Q: The target is a DUF2283 domain-containing protein from unclassified Methanosarcinaceae, with this sequence: MKSIELAPDSINYDLECDCLSVQFIDGKYEFSKEIGSVILDFGTELDGDTLVPLGFEIIDASTVFGCKKSSLTKNFLREMSIRLKISDKIVLSIQLMTLVRNQKLEKSVNAIGVNSSNIPGIDLGFNASGIGSVTA

The starting nanobody, numbered sequentially, is: QVQLQESGGGLVQAGGSLRLSCAASGSISSFSSMGWYRQAPGKEREFVAAITSVGYAAYADSVKGRFTISRDNAKNTVYLQMNSLKPEDTAVYYCAVDFFDEDFTEYWGQGTQVTVSS

Predicted complex (target, then binder):
Amino acid sequence: MKSIELAPDSINYDLECDCLSVQFIDGKYEFSKEIGSVILDFGTELDGDTLVPLGFEIIDASTVFGCKKSSLTKNFLREMSIRLKISDKIVLSIQLMTLVRNQKLEKSVNAIGVNSSNIPGIDLGFNASGIGSVTA
Amino acid sequence: QVQLQESGGGLVQAGGSLRLSCAASGSISSFSSMGWYRQAPGKEREFVAAITSVGYAAYADSVKGRFTISRDNAKNTVYLQMNSLKPEDTAVYYCAVDFFDEDFTEYWGQGTQVTVSS
């Protein structure tokens, strides 16, 4: 499994539409695959022709994670871990840690789907920490 | 540390039905998916269906509308109801459990033969 550290600005939450989005890499978008409550985006790297996951979106994210909308904002969201494995199936786990009354609250979304688009084998982890660090 | 026992395979005529069962022994958490794969002679193993502990199910296109997966979390058992069977469904069917842990740990059963005669 290859693990990649994401910058905090790769994670965006739109409070008004309750939409969480995460960008893994810049690329030319080709298609999306809905896997459970997660919309996973695929495409090719800007200088390549290899099909890779570009990122994901979750609509109604507070409902999907079972938390307050504020918990997904950078005021409280602190960490996110994403695990994606693609073979004959697509297995996805998204874990986040947020603060509620200065105590850690962990939430996760797990999904499995069919690899009907014959995406080449992928085994990746993505981690983001320090998302809502207090600025000096 | 998870052992899987398939049952329900056999010989059936085209258009018929079978119900496969797979019981898991050992520790299964709510963070798992149970499912079925199949492998016909001379072919690669292919995904058939899977279901999470909360009931979200996914199906291969070749079986949608004909197969139904279900899960009894209290019994750690997954079922595959196979209707309108075709000779192309002939294969060894494997039960699998996938954990949503850091390594996506997976366990496999030994398989059960399904043969669909024309």

A: All structures and binding outcomes here are computed predictions, with nothing measured experimentally.

Q: The first round makes the binder replacements F104W and E106Q, both in CDR3. What happens?

A: Predicted binding is reduced, and the starting design remains the incumbent. F104 lies against target strand residues R83, L84, K85, V91, L92 and S93, while E106 only grazes the target's K89. The variant cannot be placed reliably. Tryptophan may be too bulky, or the lost charge may matter.

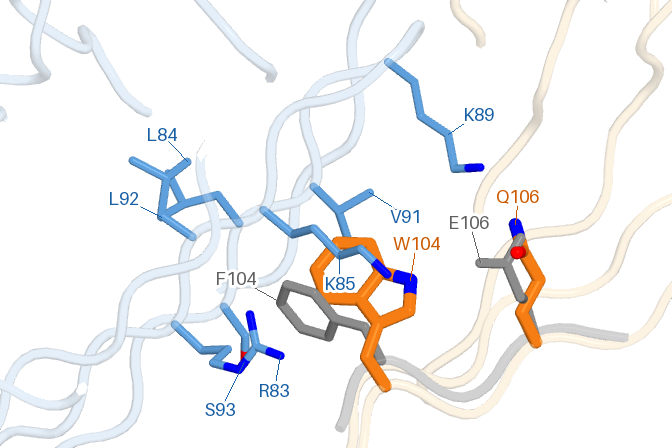
F104W and E106Q are overlaid on the earlier pose near target R83 to K85, K89 and V91 to S93, with old side chains gray, new ones orange and target residues blue. The close-ups each come from a single predicted structure, whose polar contacts are dashed; a bond that most other predictions lack is treated as absent in the text.

Q: What about V54L in CDR2 with E106T?

A: The pair ranks worse. V54 has no consistent target contact, E106 just brushes target K89, and the variant's pose is uncertain. Both rounds remove an acid near that lysine, but neither isolates the effect.

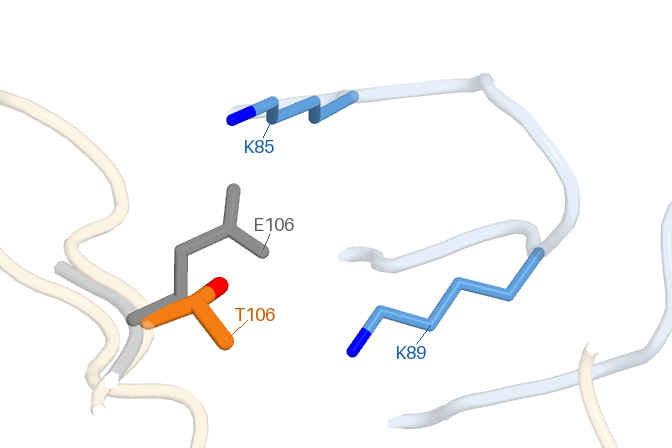
E106T is shown with target K85 and K89.

Q: And A50M alone, in CDR2?

A: Computed binding goes down. A50 rests against the target's I112, and with methionine no dependable pose emerges. The longer side chain may be hard to accommodate in these surroundings.

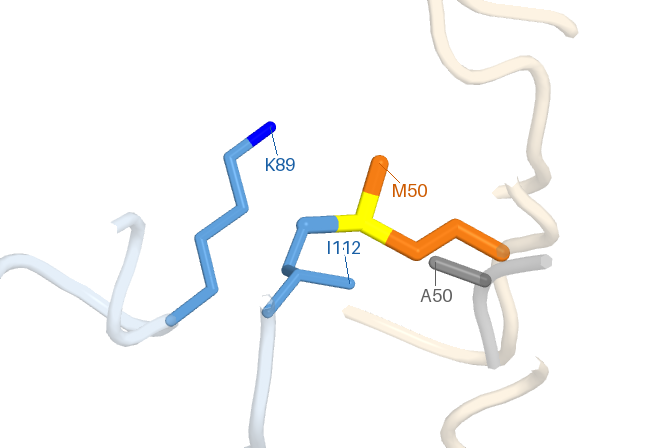
A50M is shown beside target K89 and I112.

Q: How does F31S in CDR1 fare?

A: Predicted binding is greatly improved, and this becomes the incumbent. F31 only skims target S108 and N110, and serine keeps a faint contact with N110. The contacts don't explain so large a gain, though a bulky ring may be awkward beside these polar residues.

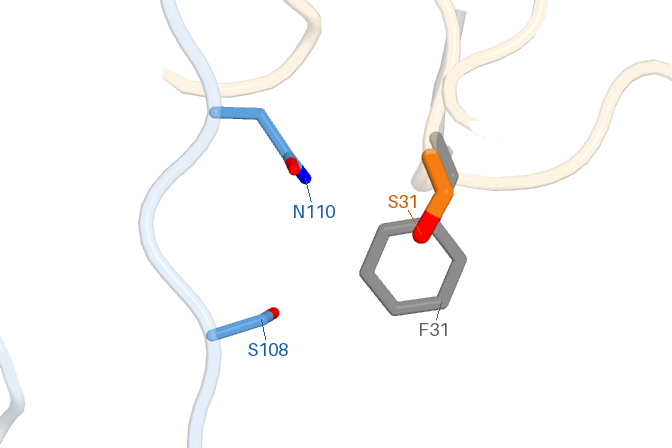
F31S is shown with target S108 and N110.

Q: With S31 carried forward, what does F100S in CDR3 do?

A: It comes out far behind in the prediction. F100 covers target V91, S93, N110 and A111, and the serine variant has no trustworthy pose. A small polar group probably cannot replace the ring's broad nonpolar surface.

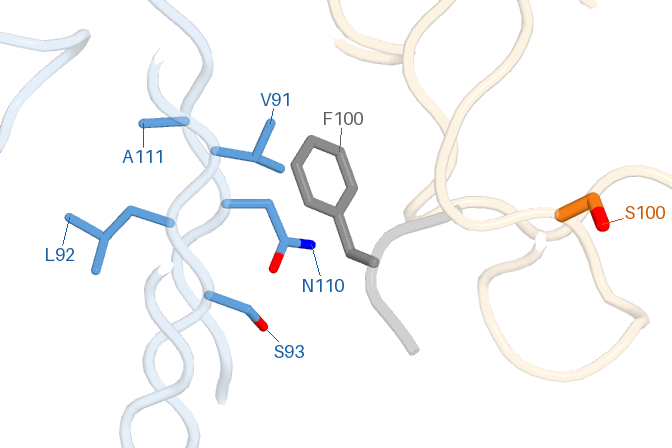
F100S is overlaid on the earlier pose, by target V91 to S93, N110 and A111.

Q: What if A50 becomes valine, A50V?

A: That ranks much worse. Valine still meets target I112, and the binder's F100 now reaches it too, but framework residue F47 loses its contact with target K89. Branching so near the backbone may disturb the neighboring fit.

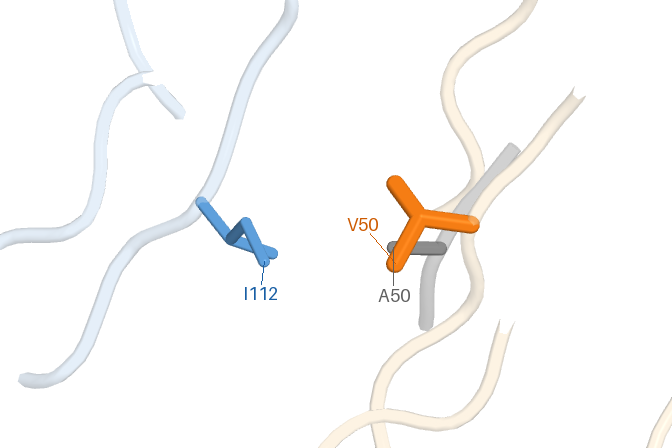
A50V is shown against target I112.

Q: What comes of F104S?

A: Computed binding drops sharply. The ring spanning target R83 to K85 and V91 to S93 is gone, and the pose becomes uncertain. Even lysine and arginine offer nonpolar stems for a ring to lie on, which serine is presumably too small to exploit.

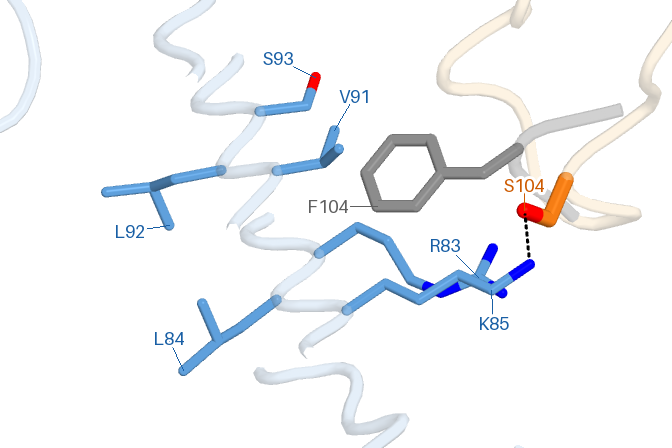
F104S is shown with target R83 to K85 and V91 to S93.

Q: And F100M?

A: It is expected to reduce affinity greatly. Phenylalanine sits on target V91, S93, N110 and A111, whereas the methionine variant cannot be positioned with confidence. Hydrophobicity alone seems insufficient, so the flat, rigid shape may matter.

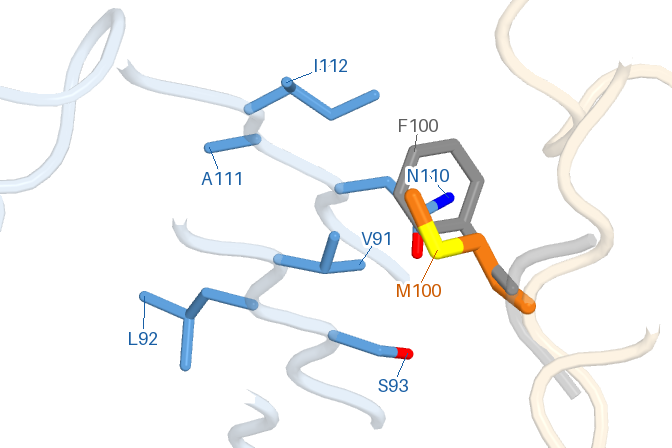
F100M is shown with target V91 to S93 and N110 to I112.

Q: How about Y59F in CDR2 with D98F in CDR3?

A: Predicted binding is reduced. Binder position 59 hardly touches target V114 either way. At 98, a salt bridge to target K89 gives way to packing against K89 and I112. The binder's Y37 gains a hydrogen bond to target D88, but Y37 and F47 stop packing against K89, and F104 loses target L84. The new ring may displace its neighbors, though Y59F could contribute.

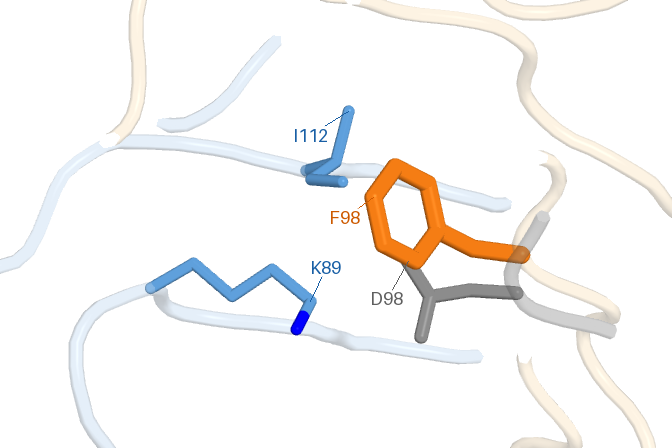
D98F is shown with target K89 and I112.

Q: What do F100V and D103R do together?

A: They rank far worse. F100's ring no longer covers the patch around target V91, and CDR3's D103, which lightly touches target R83, turns positive. No reliable pose remains. Lost packing and charge repulsion are both plausible causes.

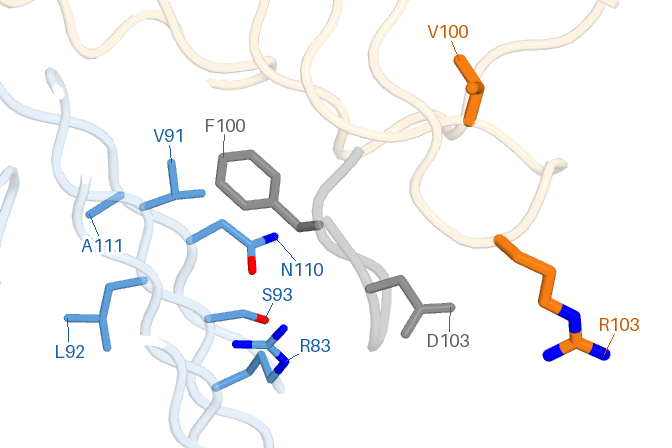
F100V and D103R are overlaid on the earlier pose, with target R83, V91 to S93, N110 and A111.

Q: And Y59F paired with F100W?

A: Computed binding falls steeply. Y59 is marginal at target V114, F100 is well seated by target V91 and A111, and the variant's placement is uncertain. An oversized ring is a reasonable suspect, but the pairing leaves that unproven.

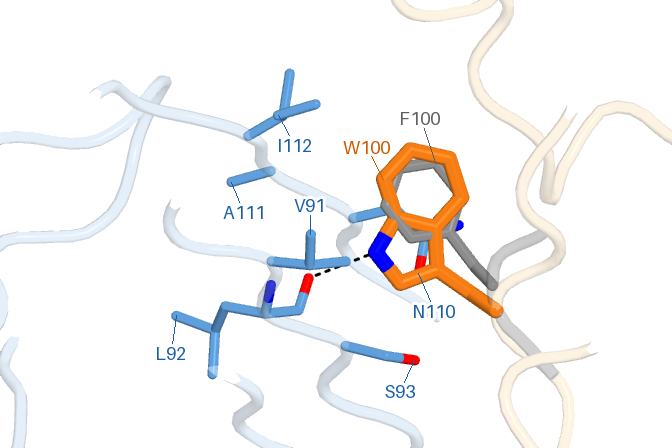
F100W is shown with target V91 to S93 and N110 to I112.

Q: What is the result of S33A in CDR1?

A: It comes out ahead in the prediction and becomes the incumbent. Both side chains lie against target I112. Removing the hydroxyl probably gives that hydrophobic residue a better partner with little change in size.

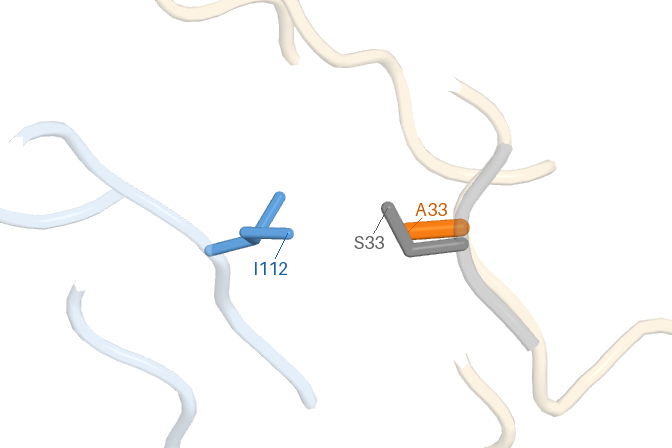
S33A is shown against target I112.

Q: With S31 and A33 in place, how does D101R in CDR3 do?

A: Predicted binding is greatly reduced. D101 makes only glancing contact with target R83, yet the arginine variant has no dependable pose. A positive charge near R83 may be repelled, or the loop may need aspartate for its shape.

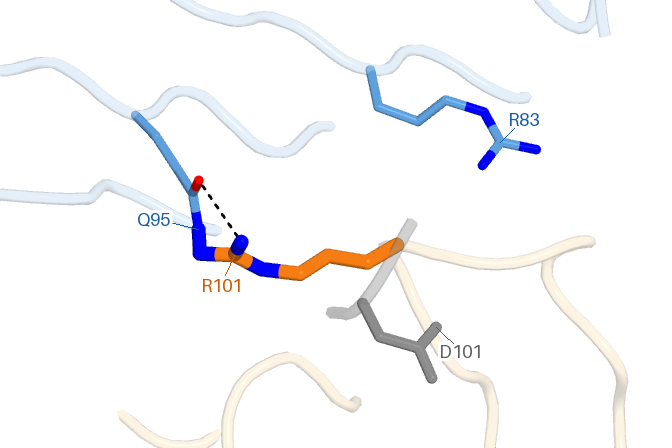
D101R is shown with target R83 and Q95.

Q: What about A58R in CDR2 with F100Y?

A: The combination ranks much worse. A58 sits at the fringe of target I112, G113 and V114, and F100 lies on V91, N110 and A111. The variant cannot be placed confidently. Either arginine's bulk or tyrosine's hydroxyl could interfere.

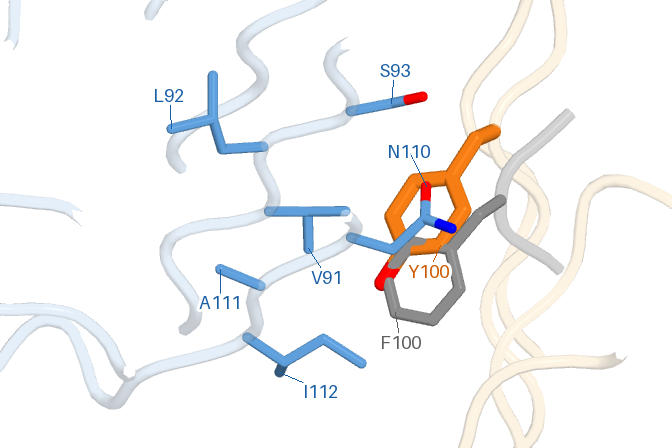
F100Y is shown with target V91 to S93 and N110 to I112.

Q: And T52K in CDR2?

A: Computed binding goes down a long way. Threonine merely brushes target N110 and I112, while lysine presses against N110 and hydrogen-bonds to its backbone. These added contacts don't explain the loss, although confining a flexible, charged side chain can be costly.

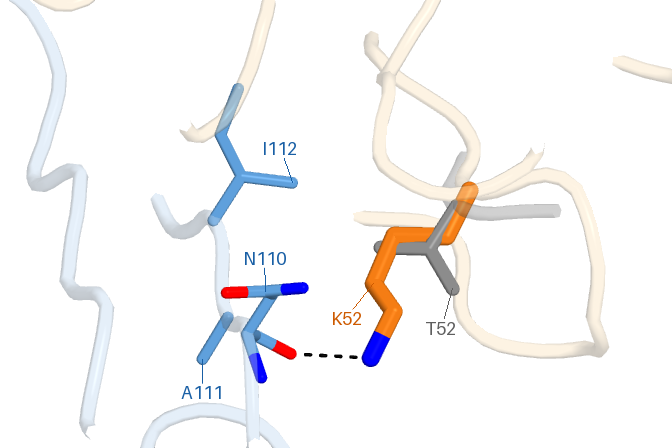
T52K is shown with target N110, A111 and I112.

Q: How does F104Y fare?

A: It falls far behind in the prediction. Phenylalanine fits across target R83 to K85 and V91 to S93, but one added hydroxyl leaves the pose uncertain. The site may lack room or a bonding partner for it.

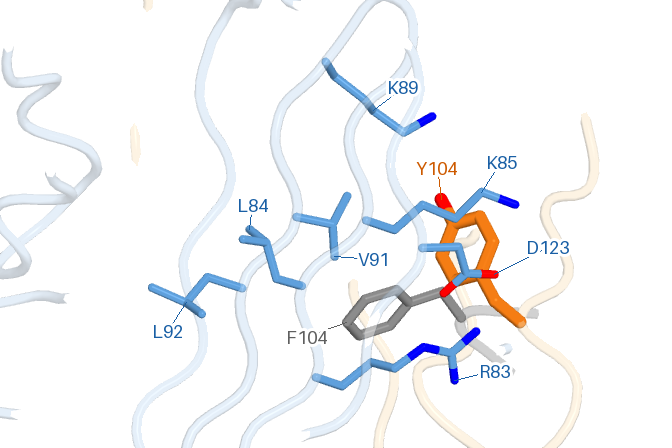
F104Y is shown with target R83 to K85, K89, V91, L92 and D123.

Q: What does E102D in CDR3 change?

A: Predicted binding is essentially unchanged, so the incumbent keeps E102. Both residues make a backbone hydrogen bond to target R83, which probably explains why shortening the side chain matters little.

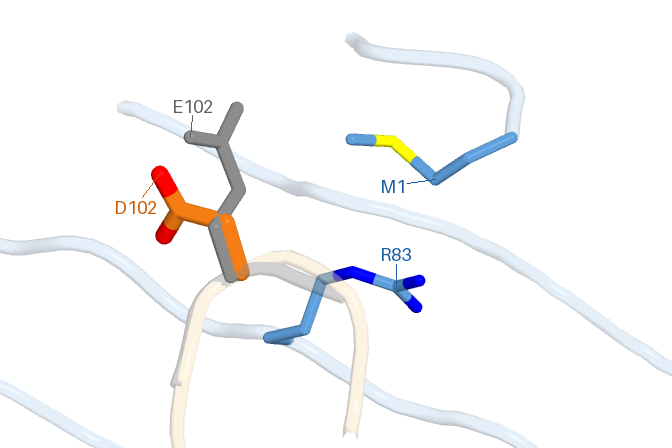
E102D is shown with target M1 and R83.

Q: What happens with A50M and D98I together?

A: Predicted binding is improved, giving a new incumbent. M50 keeps alanine's contact with target I112, and I98 trades the salt bridge to target K89 for packing against it. The binder's Y37 shifts its packing from K89 to target D88 and gains a hydrogen bond there. Isoleucine may suit the lysine's nonpolar stem. A50M alone ranked worse earlier, but without S31 and A33, so neither replacement can take the credit separately.

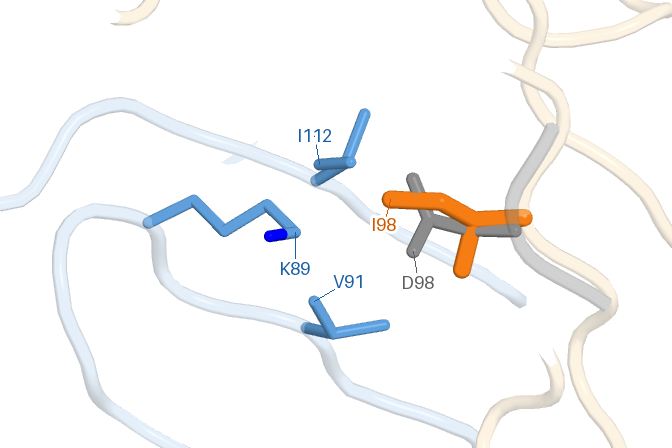
D98I is shown with target K89, V91 and I112.

Q: Which design is best overall?

A: The one carrying F31S, S33A, A50M and D98I. It ranks far better than the start, with a confidently predicted interface. Its sequence is: QVQLQESGGGLVQAGGSLRLSCAASGSISSSSAMGWYRQAPGKEREFVAMITSVGYAAYADSVKGRFTISRDNAKNTVYLQMNSLKPEDTAVYYCAVIFFDEDFTEYWGQGTQVTVSS

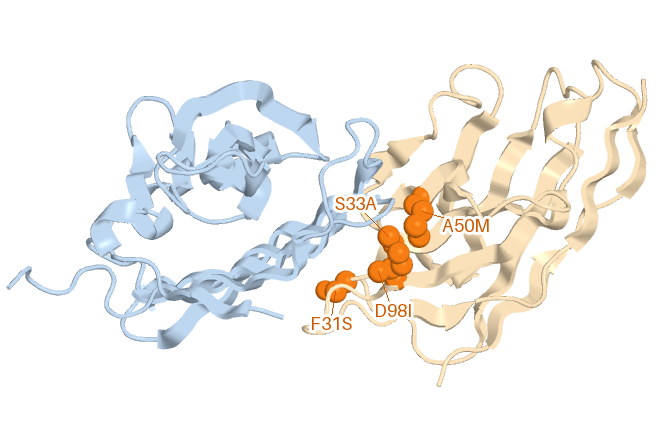
The final complex has the target in pale blue, the binder in pale orange and the side chains that differ from the start as orange spheres.

Q: What does this target want from a binder?

A: The predictions favor two CDR3 phenylalanines lying on the target's strands: F100 over V91, N110 and A111, and F104 across R83 to K85 and V91 to S93. Every variant replacing either ranks worse, even with another aromatic, though some carry a second replacement.

Around target I112, they favor nonpolar partners: alanine at binder position 33 and, at least alongside I98, methionine at 50. Serine is preferred to phenylalanine at 31. In the best model, target K89 meets the binder's I98 and F47, hydrogen-bonds with Y37 and forms a salt bridge with E106, so an acid at 98 appears dispensable. Either acid serves at 102, whose hydrogen bond to target R83 uses the backbone.

The predictions disfavor valine at 50, lysine at 52 and arginine at 101, and, less certainly, arginine at 58 or 103 and phenylalanine at 98. They reward fit more than extra contacts.